# Substitutions in a nanobody designed against a PH domain

The target is the PH domain of bovine pleckstrin homology domain-containing family O member 1.

Target sequence: PPEKVGWVRKFCGKGIFREIWKNRYVVLKGDQLYISEKEVKDEKNIQEVFDLSDYEKCEELRKSKSRSKKNHSKFTLAHSKQPGNTAPNLIFLAVSPEEKESWINALNSAIT

Starting nanobody, numbered sequentially along the chain: EVQLVESGGGLVQAGGSLRLSCVASGINFSTSWLAWYRQPPGNERDWVATIVGKYPYYADSVKGRFTVSRDNAKNTLYLQMNSLEPEDTATYYCWDMDSDIWGQGTLVTVSS

In silico complex, binder last:
């Protein structure tokens, strides 16, 4: 059984006028992070798979005086700085600040 | 332009129930991430509940007592609040994460 599952918004780049965020279903199982556009129930669904051994930490966005509650729900999975590591940093918006903390704890535990 | 209008607040005795409504316009309601926040007197806005499609998420302080739901045909987000306690006293706000727009708020006062 997976350690944690749920919906997030994933940062997918900057457009001309705004950041691009896409809905993603995330499954943390063991040291693997599965990311998909739909709730994944079988292998036929297209997924991105990230090996947590390529990552060093998960942390919240640095505290801000911003009025936007979005910043209280942002978290980043940072790749390790080892030679040959091509894994991208991943930036997410959780459904809430509490859910953000839950993801951070789960991912850091899995990295460790 | 995005508009969110809350209603349903009022004065209620501890143990009572209220149902809040938030009518949304100017958003793609079916794909939006909508949330309830509350602001107790003299405090910051705290997250209460979020609904993503059919998946509700709740703050620990309200689990089992509050139910968030949506009616896509009416572009309306609901919060059913049961077993109300004096600490639930707050102005309740509807929030659309995508637009970062808040409603005007509806006051809930729970007397002991």
């Amino acid at each position: 059984p997976p350690e944690k599952v749920g919906w997030v918004r994933k940062f997918c780049g900057k457009g001309i006028f705004r950041e691009i965020w896409k809905n993603r279903y995330v499954v943390l199982k063991g040291d693997q992070l599965y990311i998909s556009e739909k709730e994944v129930k079988d292998e036929k669904n297209i997924q991105e798979v990230f090996d947590l051994s390529d990552y060093e930490k998960c942390e919240e966005l640095r505290k801000s005086k911003s009025r936007s509650k979005k910043n209280h729900s942002k978290f980043t999975l940072a790749h390790s700085k080892q030679p040959g590591n091509t894994a991208p940093n991943l930036i997410f918006l959780a459904v809430s600040p509490e859910e953000k903390e839950s993801w951070i704890n789960a991912l850091n535990s899995a990295i460790t | 332009e995005v508009q969110l209008v809350e209603s349903g607040g009022g004065l209620v005795q501890a143990g009572g129930s209220l149902r809040l409504s938030c009518v949304a316009s100017g958003i793609n309601f079916s794909t939006s991430w909508l949330a309830w926040y509350r602001q107790p007197p003299g405090n910051e806005r705290d997250w209460v509940a979020t609904i993503v499609g059919k998946y509700p998420y709740y703050a620990d302080s309200v689990k089992g007592r509050f139910t968030v739901s949506r009616d896509n045909a009416k572009n309306t987000l609901y919060l059913q609040m049961n077993s109300l306690e004096p600490e639930d006293t707050a102005t309740y706000y509807c929030w659309d994460m995508d637009s970062d727009i808040w409603g005007q708020g509806t006051l809930v006062t729970v007397s002991s």

All structures and outcomes here are computed rather than measured, so real binding may differ.

1. We begin with Y57F+A59Y, a large predicted loss against the starting design. In the binder's CDR2, Tyr57 hydrogen-bonds to the backbone of target Trp7 and lies against Val95 and Glu99. Phenylalanine, lacking the hydroxyl, keeps only Val95. Binder Ala59 grazes target Glu98, whereas Tyr59 finds no steady partner, and binder Met97 also stops packing against target Lys70. We cannot tell which substitution does the damage.

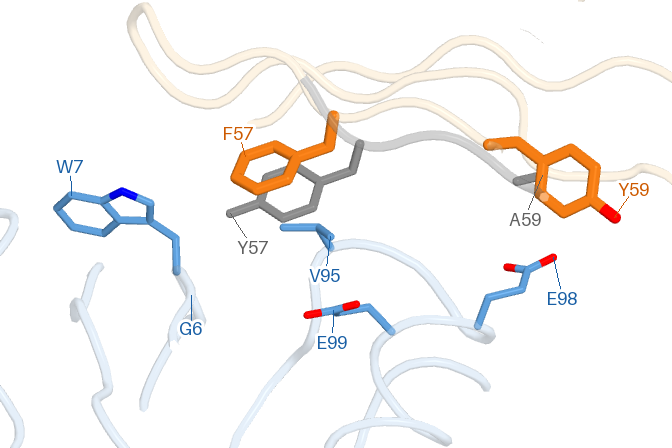
Y57F+A59Y near target Trp7, Val95, Glu98 and Glu99, with old side chains gray, new ones orange and target residues blue. In every panel, a dashed line is a polar contact in that particular model; a bond that most other predictions lack is treated as absent in the text.

2. Y55M leaves predicted binding about the same, so the starting design remains the running best. Tyr55, also in CDR2, touches target Trp7 and Glu39 and hydrogen-bonds to the latter. Methionine retains just Trp7, suggesting that the Glu39 interaction adds little here.

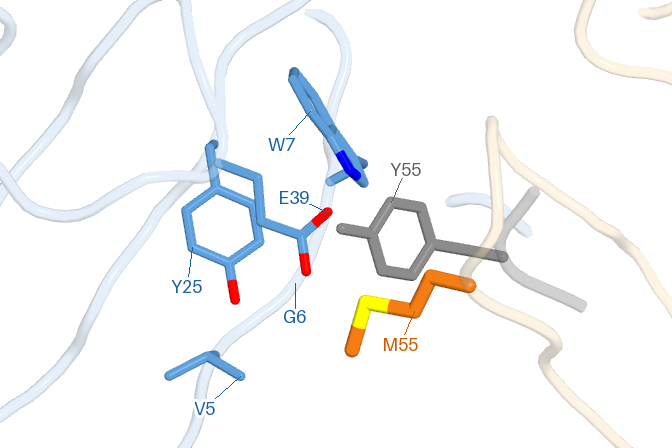
Y55M beside target Trp7, Tyr25 and Glu39.

3. With Y57W we get a much poorer predicted binder. Tryptophan still reaches target Val95 and Glu99, but the bond to the Trp7 backbone goes, as does binder Val52's contact with Trp7. Perhaps the larger ring disturbs the packing around it.

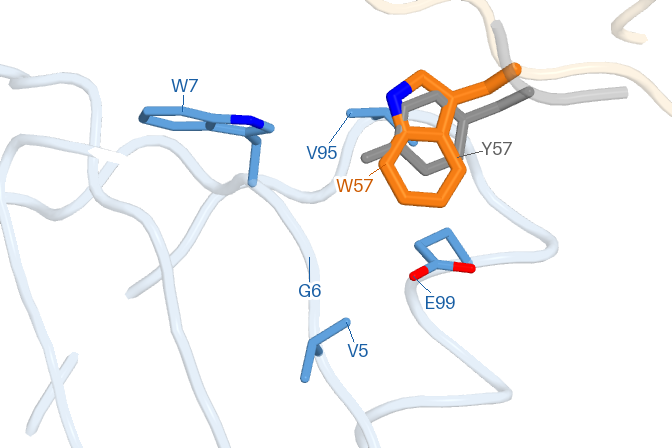
Y57W with target Trp7, Val95 and Glu99.

4. K54D+Y57L gives a predicted gain and becomes the running best. Neither lysine nor aspartate at CDR2 position 54 holds a target contact, and Leu57 keeps only target Val95 of the tyrosine's partners. Binder Trp47 gains contact with Val95, while binder Thr50 and Tyr55 lose their hydrogen bonds to the Val95 backbone and Glu39. These contacts do not readily explain the gain, and neither substitution can take sole credit. Evidently, though, a design can improve without the bond to target Trp7.

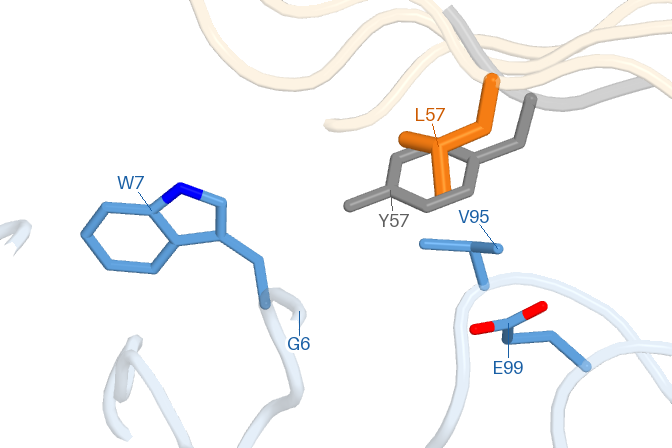
Y57L with target Trp7, Val95 and Glu99.

5. Y55M, now made on top of K54D+Y57L, is a large predicted loss. Binder Tyr55 has no steady target contact in this running best, yet the methionine variant cannot be placed confidently on the target. The contacts offer no explanation, but notice that the same substitution can be neutral in one background and costly in another.

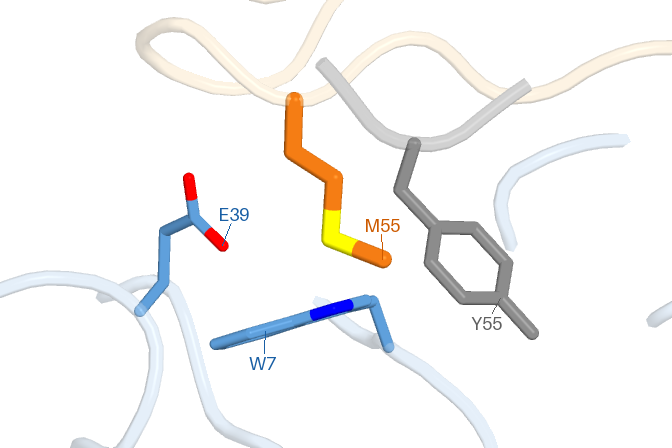
Y55M beside target Trp7 and Glu39.

6. W33D makes a far poorer predicted binder. Trp33 in CDR1 spreads across target Trp7, Val8, Arg9, Asn23 and Val95, and with aspartate no reliable complex emerges. A small charged group probably cannot replace that broad aromatic surface, even with an arginine nearby.

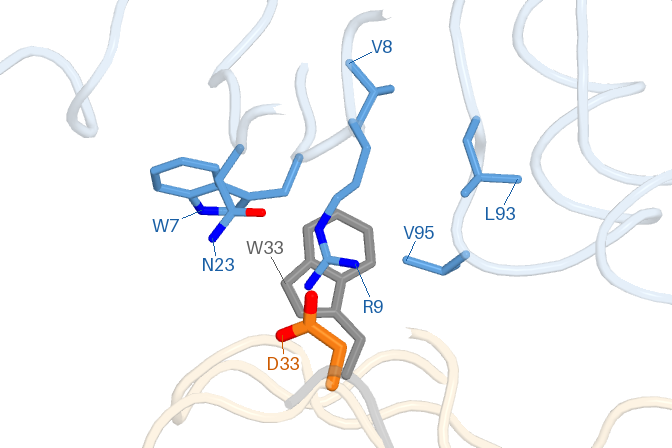
W33D laid onto the earlier design's pose, among target Trp7, Val8, Arg9, Asn23 and Val95.

7. Next comes D100H, a large predicted loss. Asp100 in CDR3 hydrogen-bonds to target Ser68 and rests against Lys70, while the histidine variant's placement is uncertain. A carboxylate plausibly suits this lysine-rich target loop better than a mostly neutral ring does.

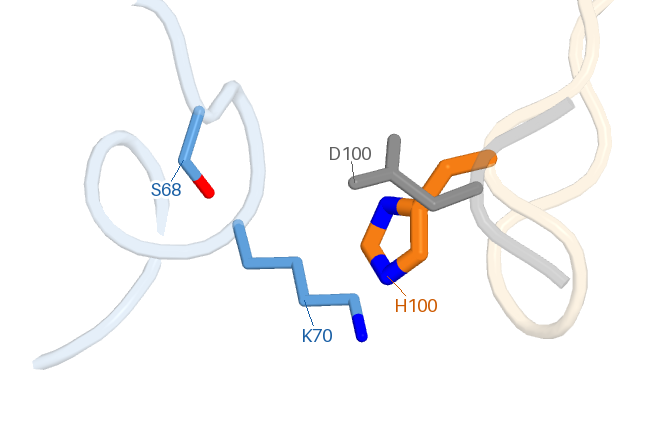
D100H next to target Ser68 and Lys70.

8. D98N yields a much poorer predicted binder. Asp98 in CDR3 forms a salt bridge with target Arg9 and a backbone hydrogen bond with Lys70. Asparagine has nearly the same shape but no charge, and the variant has no convincing binding arrangement. That points to the charge as the important feature.

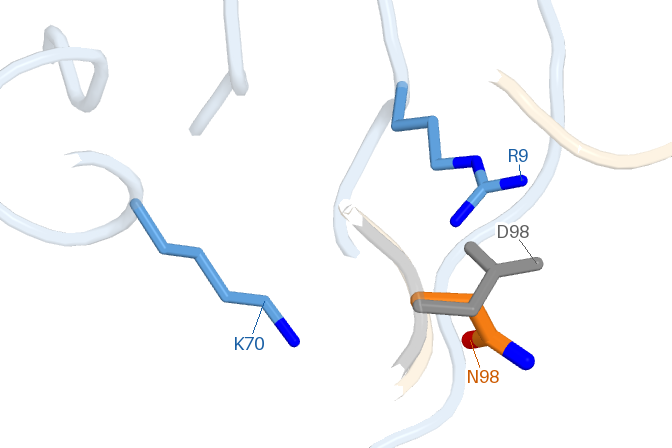
D98N next to target Arg9 and Lys70.

9. For V52Y+A59H, the result is a large predicted loss. In CDR2, Val52 sits against target Trp7 and Ala59 only brushes Glu98. With both enlarged, the model cannot settle on a complex. Crowding is a reasonable guess, but it could arise at either position.

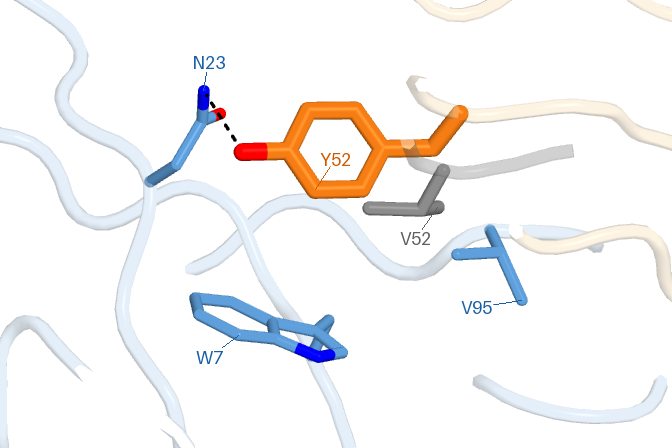
V52Y with target Trp7, Asn23 and Val95.

10. T31Y is a poorer predicted binder than the running best. Thr31 in CDR1 skims target Arg9, and tyrosine adds only a glancing touch on Trp21. Such marginal contacts do not account for the loss.

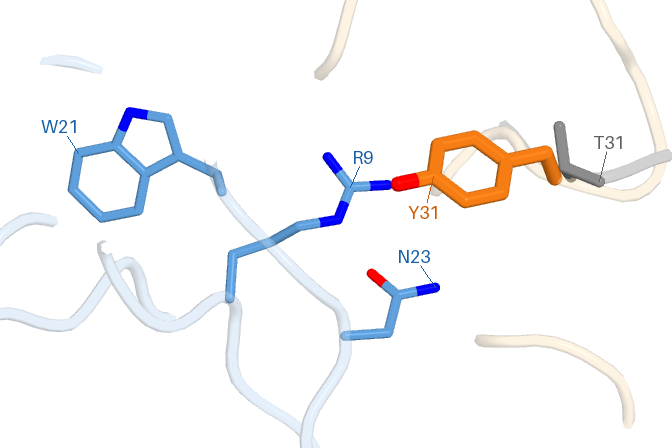
T31Y near target Arg9, Trp21 and Asn23.

11. W33E+T50M brings a large predicted loss. It replaces both the binder tryptophan covering the patch around target Val8 and the CDR2 threonine lying against Val95, leaving no dependable placement. The result echoes the earlier acid at position 33, although the methionine's share cannot be separated.

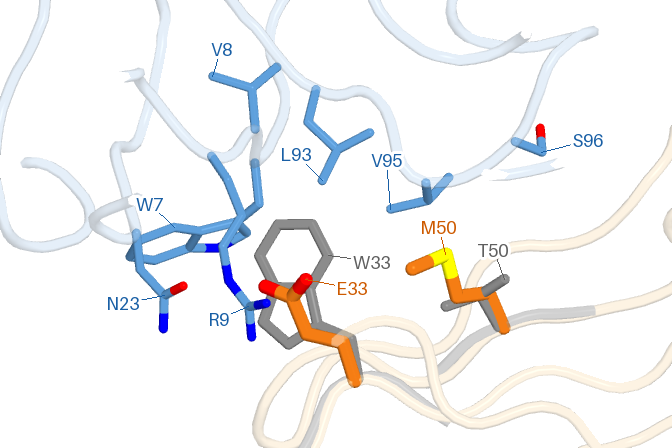
W33E+T50M laid onto the earlier design's pose, with target Trp7, Val8, Arg9, Asn23 and Val95.

12. M97F produces a better predicted binder and joins K54D+Y57L in the running best. Met97 in CDR3 contacts target Leu93 and Val95 and makes a backbone hydrogen bond with Lys70. Phenylalanine keeps that bond and packs against Lys70 and Leu93, while binder Tyr55 picks up contact with target Glu39. A rigid ring may fit well between the leucine and the hydrocarbon stretch of the lysine.

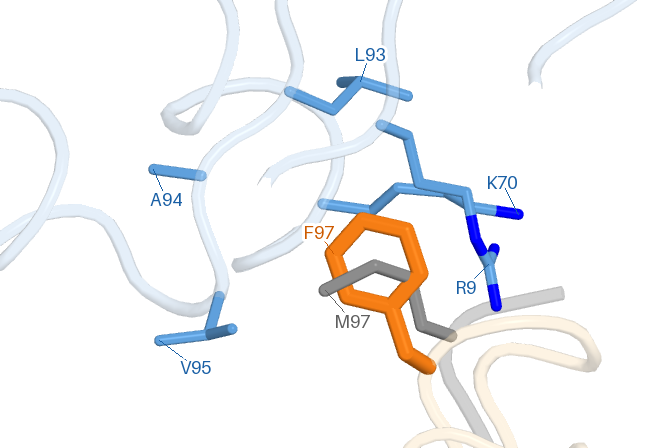
M97F among target Lys70, Leu93 and Val95.

13. From L57G+D98S we get a large predicted loss. Glycine removes the binder side chain resting on target Val95, serine removes the charge paired with target Arg9, and the modelled complex becomes unreliable. D98N suggests that losing the charge could be enough, but glycine may contribute too.

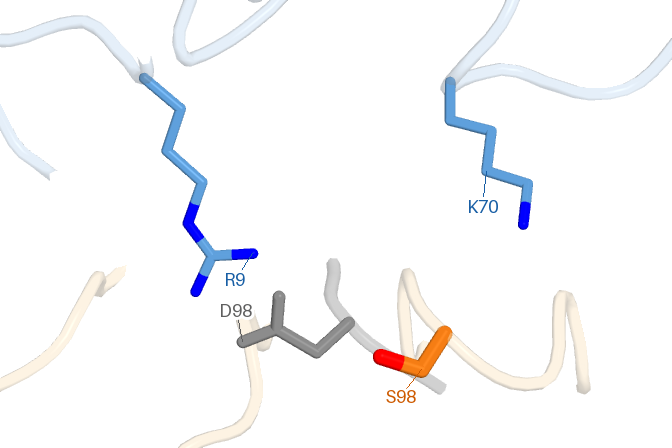
D98S next to target Arg9 and Lys70.

14. D100E is a predicted gain, and we carry it forward. In the running best, binder Asp100 only hydrogen-bonds to target Ser68. Glutamate preserves that bond and also leans on Lys70, although binder Phe97 loses its backbone bond to that lysine. The extra methylene probably improves reach while keeping a negative charge beside the basic loop.

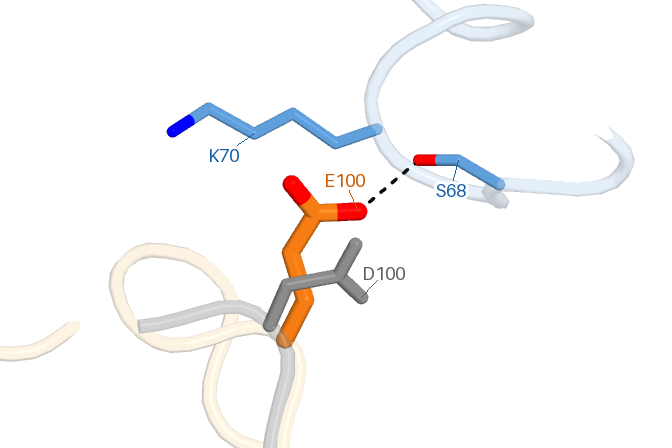
D100E next to target Ser68 and Lys70.

15. The W33H+E100R variant is a far poorer predicted binder, with no trustworthy placement. Histidine offers less surface than binder Trp33 to target Val8, Arg9, Asn23 and Val95, and arginine reverses the binder's charge next to target Lys70. Either change could be responsible.

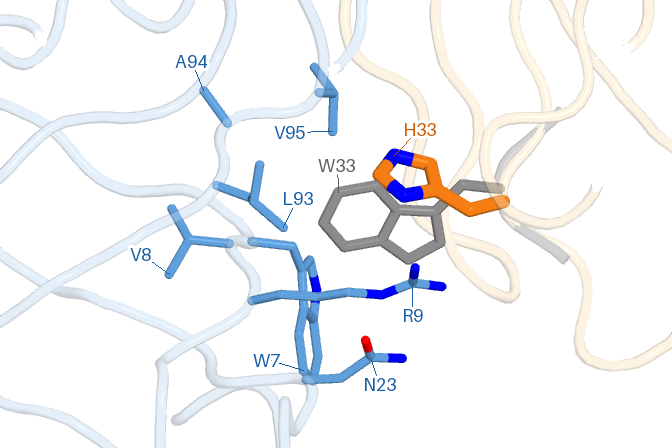
W33H laid onto the earlier design's pose, among target Val8, Arg9, Asn23 and Val95.

16. T31I+V52A comes out as a predicted loss. Binder Ile31, like threonine, scarcely meets target Arg9. Ala52 gives up valine's contact with target Trp7 and merely grazes Val95. Binder Trp33 and Tyr55 also lose target Asn23 and Tyr25, respectively. Looser packing around Trp7 is a plausible cause, though neither substitution is tested alone.

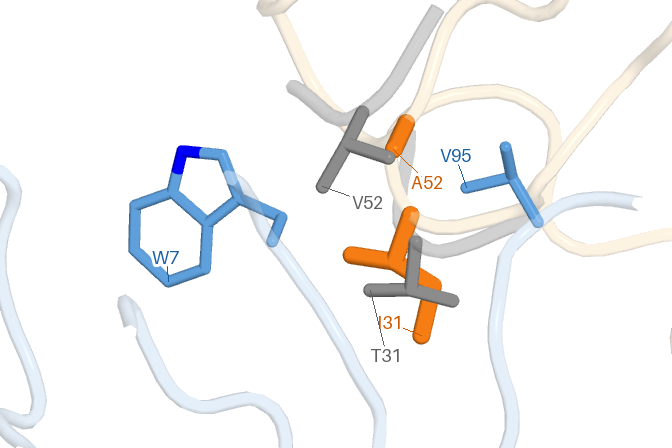
T31I+V52A with target Trp7 and Val95.

17. L57Y+E100D, which restores two starting residues, makes a poorer predicted binder. Binder Tyr57 recovers target Glu99 and the bond to the Trp7 backbone, while Asp100 keeps target Ser68 but leaves Lys70. Elsewhere, binder Trp33 regains Trp7 and Phe97 its backbone bond to Lys70. In the framework, Asp46 no longer sits near the like charge of target Glu98, but Trp47 loses both its Val95 contact and its backbone bond to Glu98. The loss fits the earlier preference for Glu100, without isolating position 57.

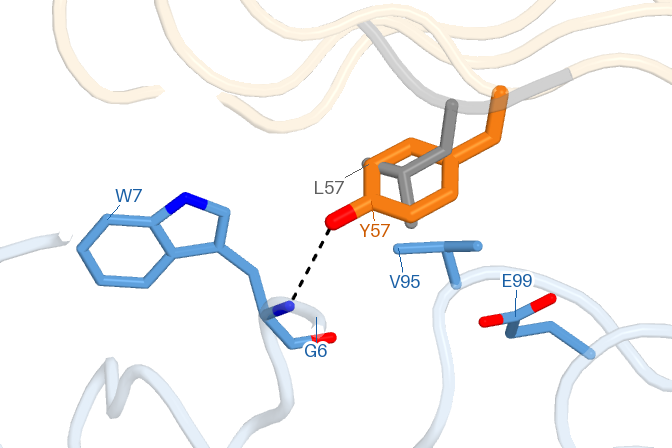
L57Y with target Trp7, Val95 and Glu99.

18. F97Y leaves predicted binding essentially unchanged, and the running best keeps phenylalanine. Binder Phe97 lies against target Lys70, Leu93 and Val95. Tyrosine trades Leu93 for Arg9, adds a backbone hydrogen bond with Lys70 and bonds to the Ala94 backbone. Binder Trp33 and Trp47 also gain target Trp7 and Glu99, respectively. The cost of stripping water from the hydroxyl may offset these additions.

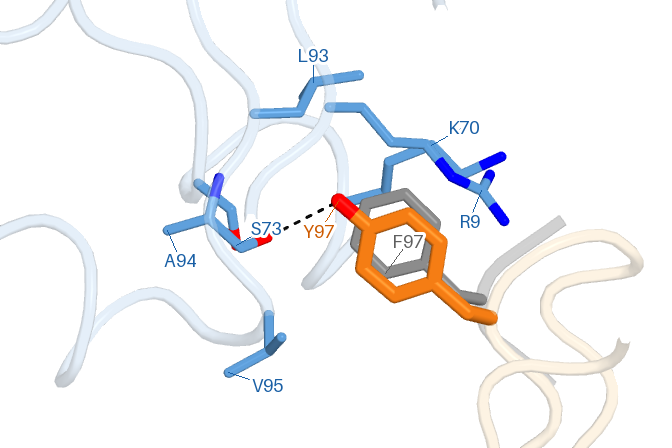
F97Y among target Arg9, Lys70, Leu93, Ala94 and Val95.

The best design overall carries K54D+Y57L+M97F+D100E. It is a far better predicted binder than the start, and its interface is modelled with confidence.

Final sequence: EVQLVESGGGLVQAGGSLRLSCVASGINFSTSWLAWYRQPPGNERDWVATIVGDYPLYADSVKGRFTVSRDNAKNTLYLQMNSLEPEDTATYYCWDFDSEIWGQGTLVTVSS

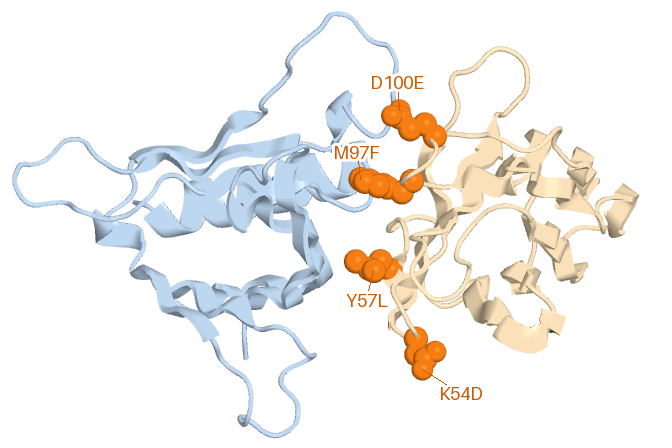
The whole final complex, with the target pale blue, the binder pale orange and the K54D+Y57L+M97F+D100E side chains as orange spheres.

So what does this target want from a binder? The predictions favor hydrophobic cover over its strands and nearby Val95. Binder Trp33 supplies a broad aromatic face, Val52 a compact side chain against target Trp7, and position 97 a ring, either phenylalanine or tyrosine, beside target Lys70. Binder Leu57 suits target Val95, though its gain comes together with Asp54. Binder Tyr55 is best retained, since tolerance of methionine depends on the background.

The predictions also favor two acids in CDR3: Asp98 to pair with target Arg9, and Glu100 to reach target Ser68 and Lys70. In the framework, Tyr37, Arg45 and Trp102 join CDR3 Trp95 around target Lys69, and Trp47 lies over target Val95, Ser96 and Glu98, but no variant tests these binder positions.

The changes to avoid, on these predictions, are a smaller polar residue at binder position 33, removal of either CDR3 acid, tryptophan at 57 and tyrosine at 31. Resizing Val52 or enlarging Ala59 also looks unfavorable, though only paired substitutions support this. Extra hydrogen bonds do not reliably bring a predicted gain, so well-fitted packing and complementary charge appear to be the better guides.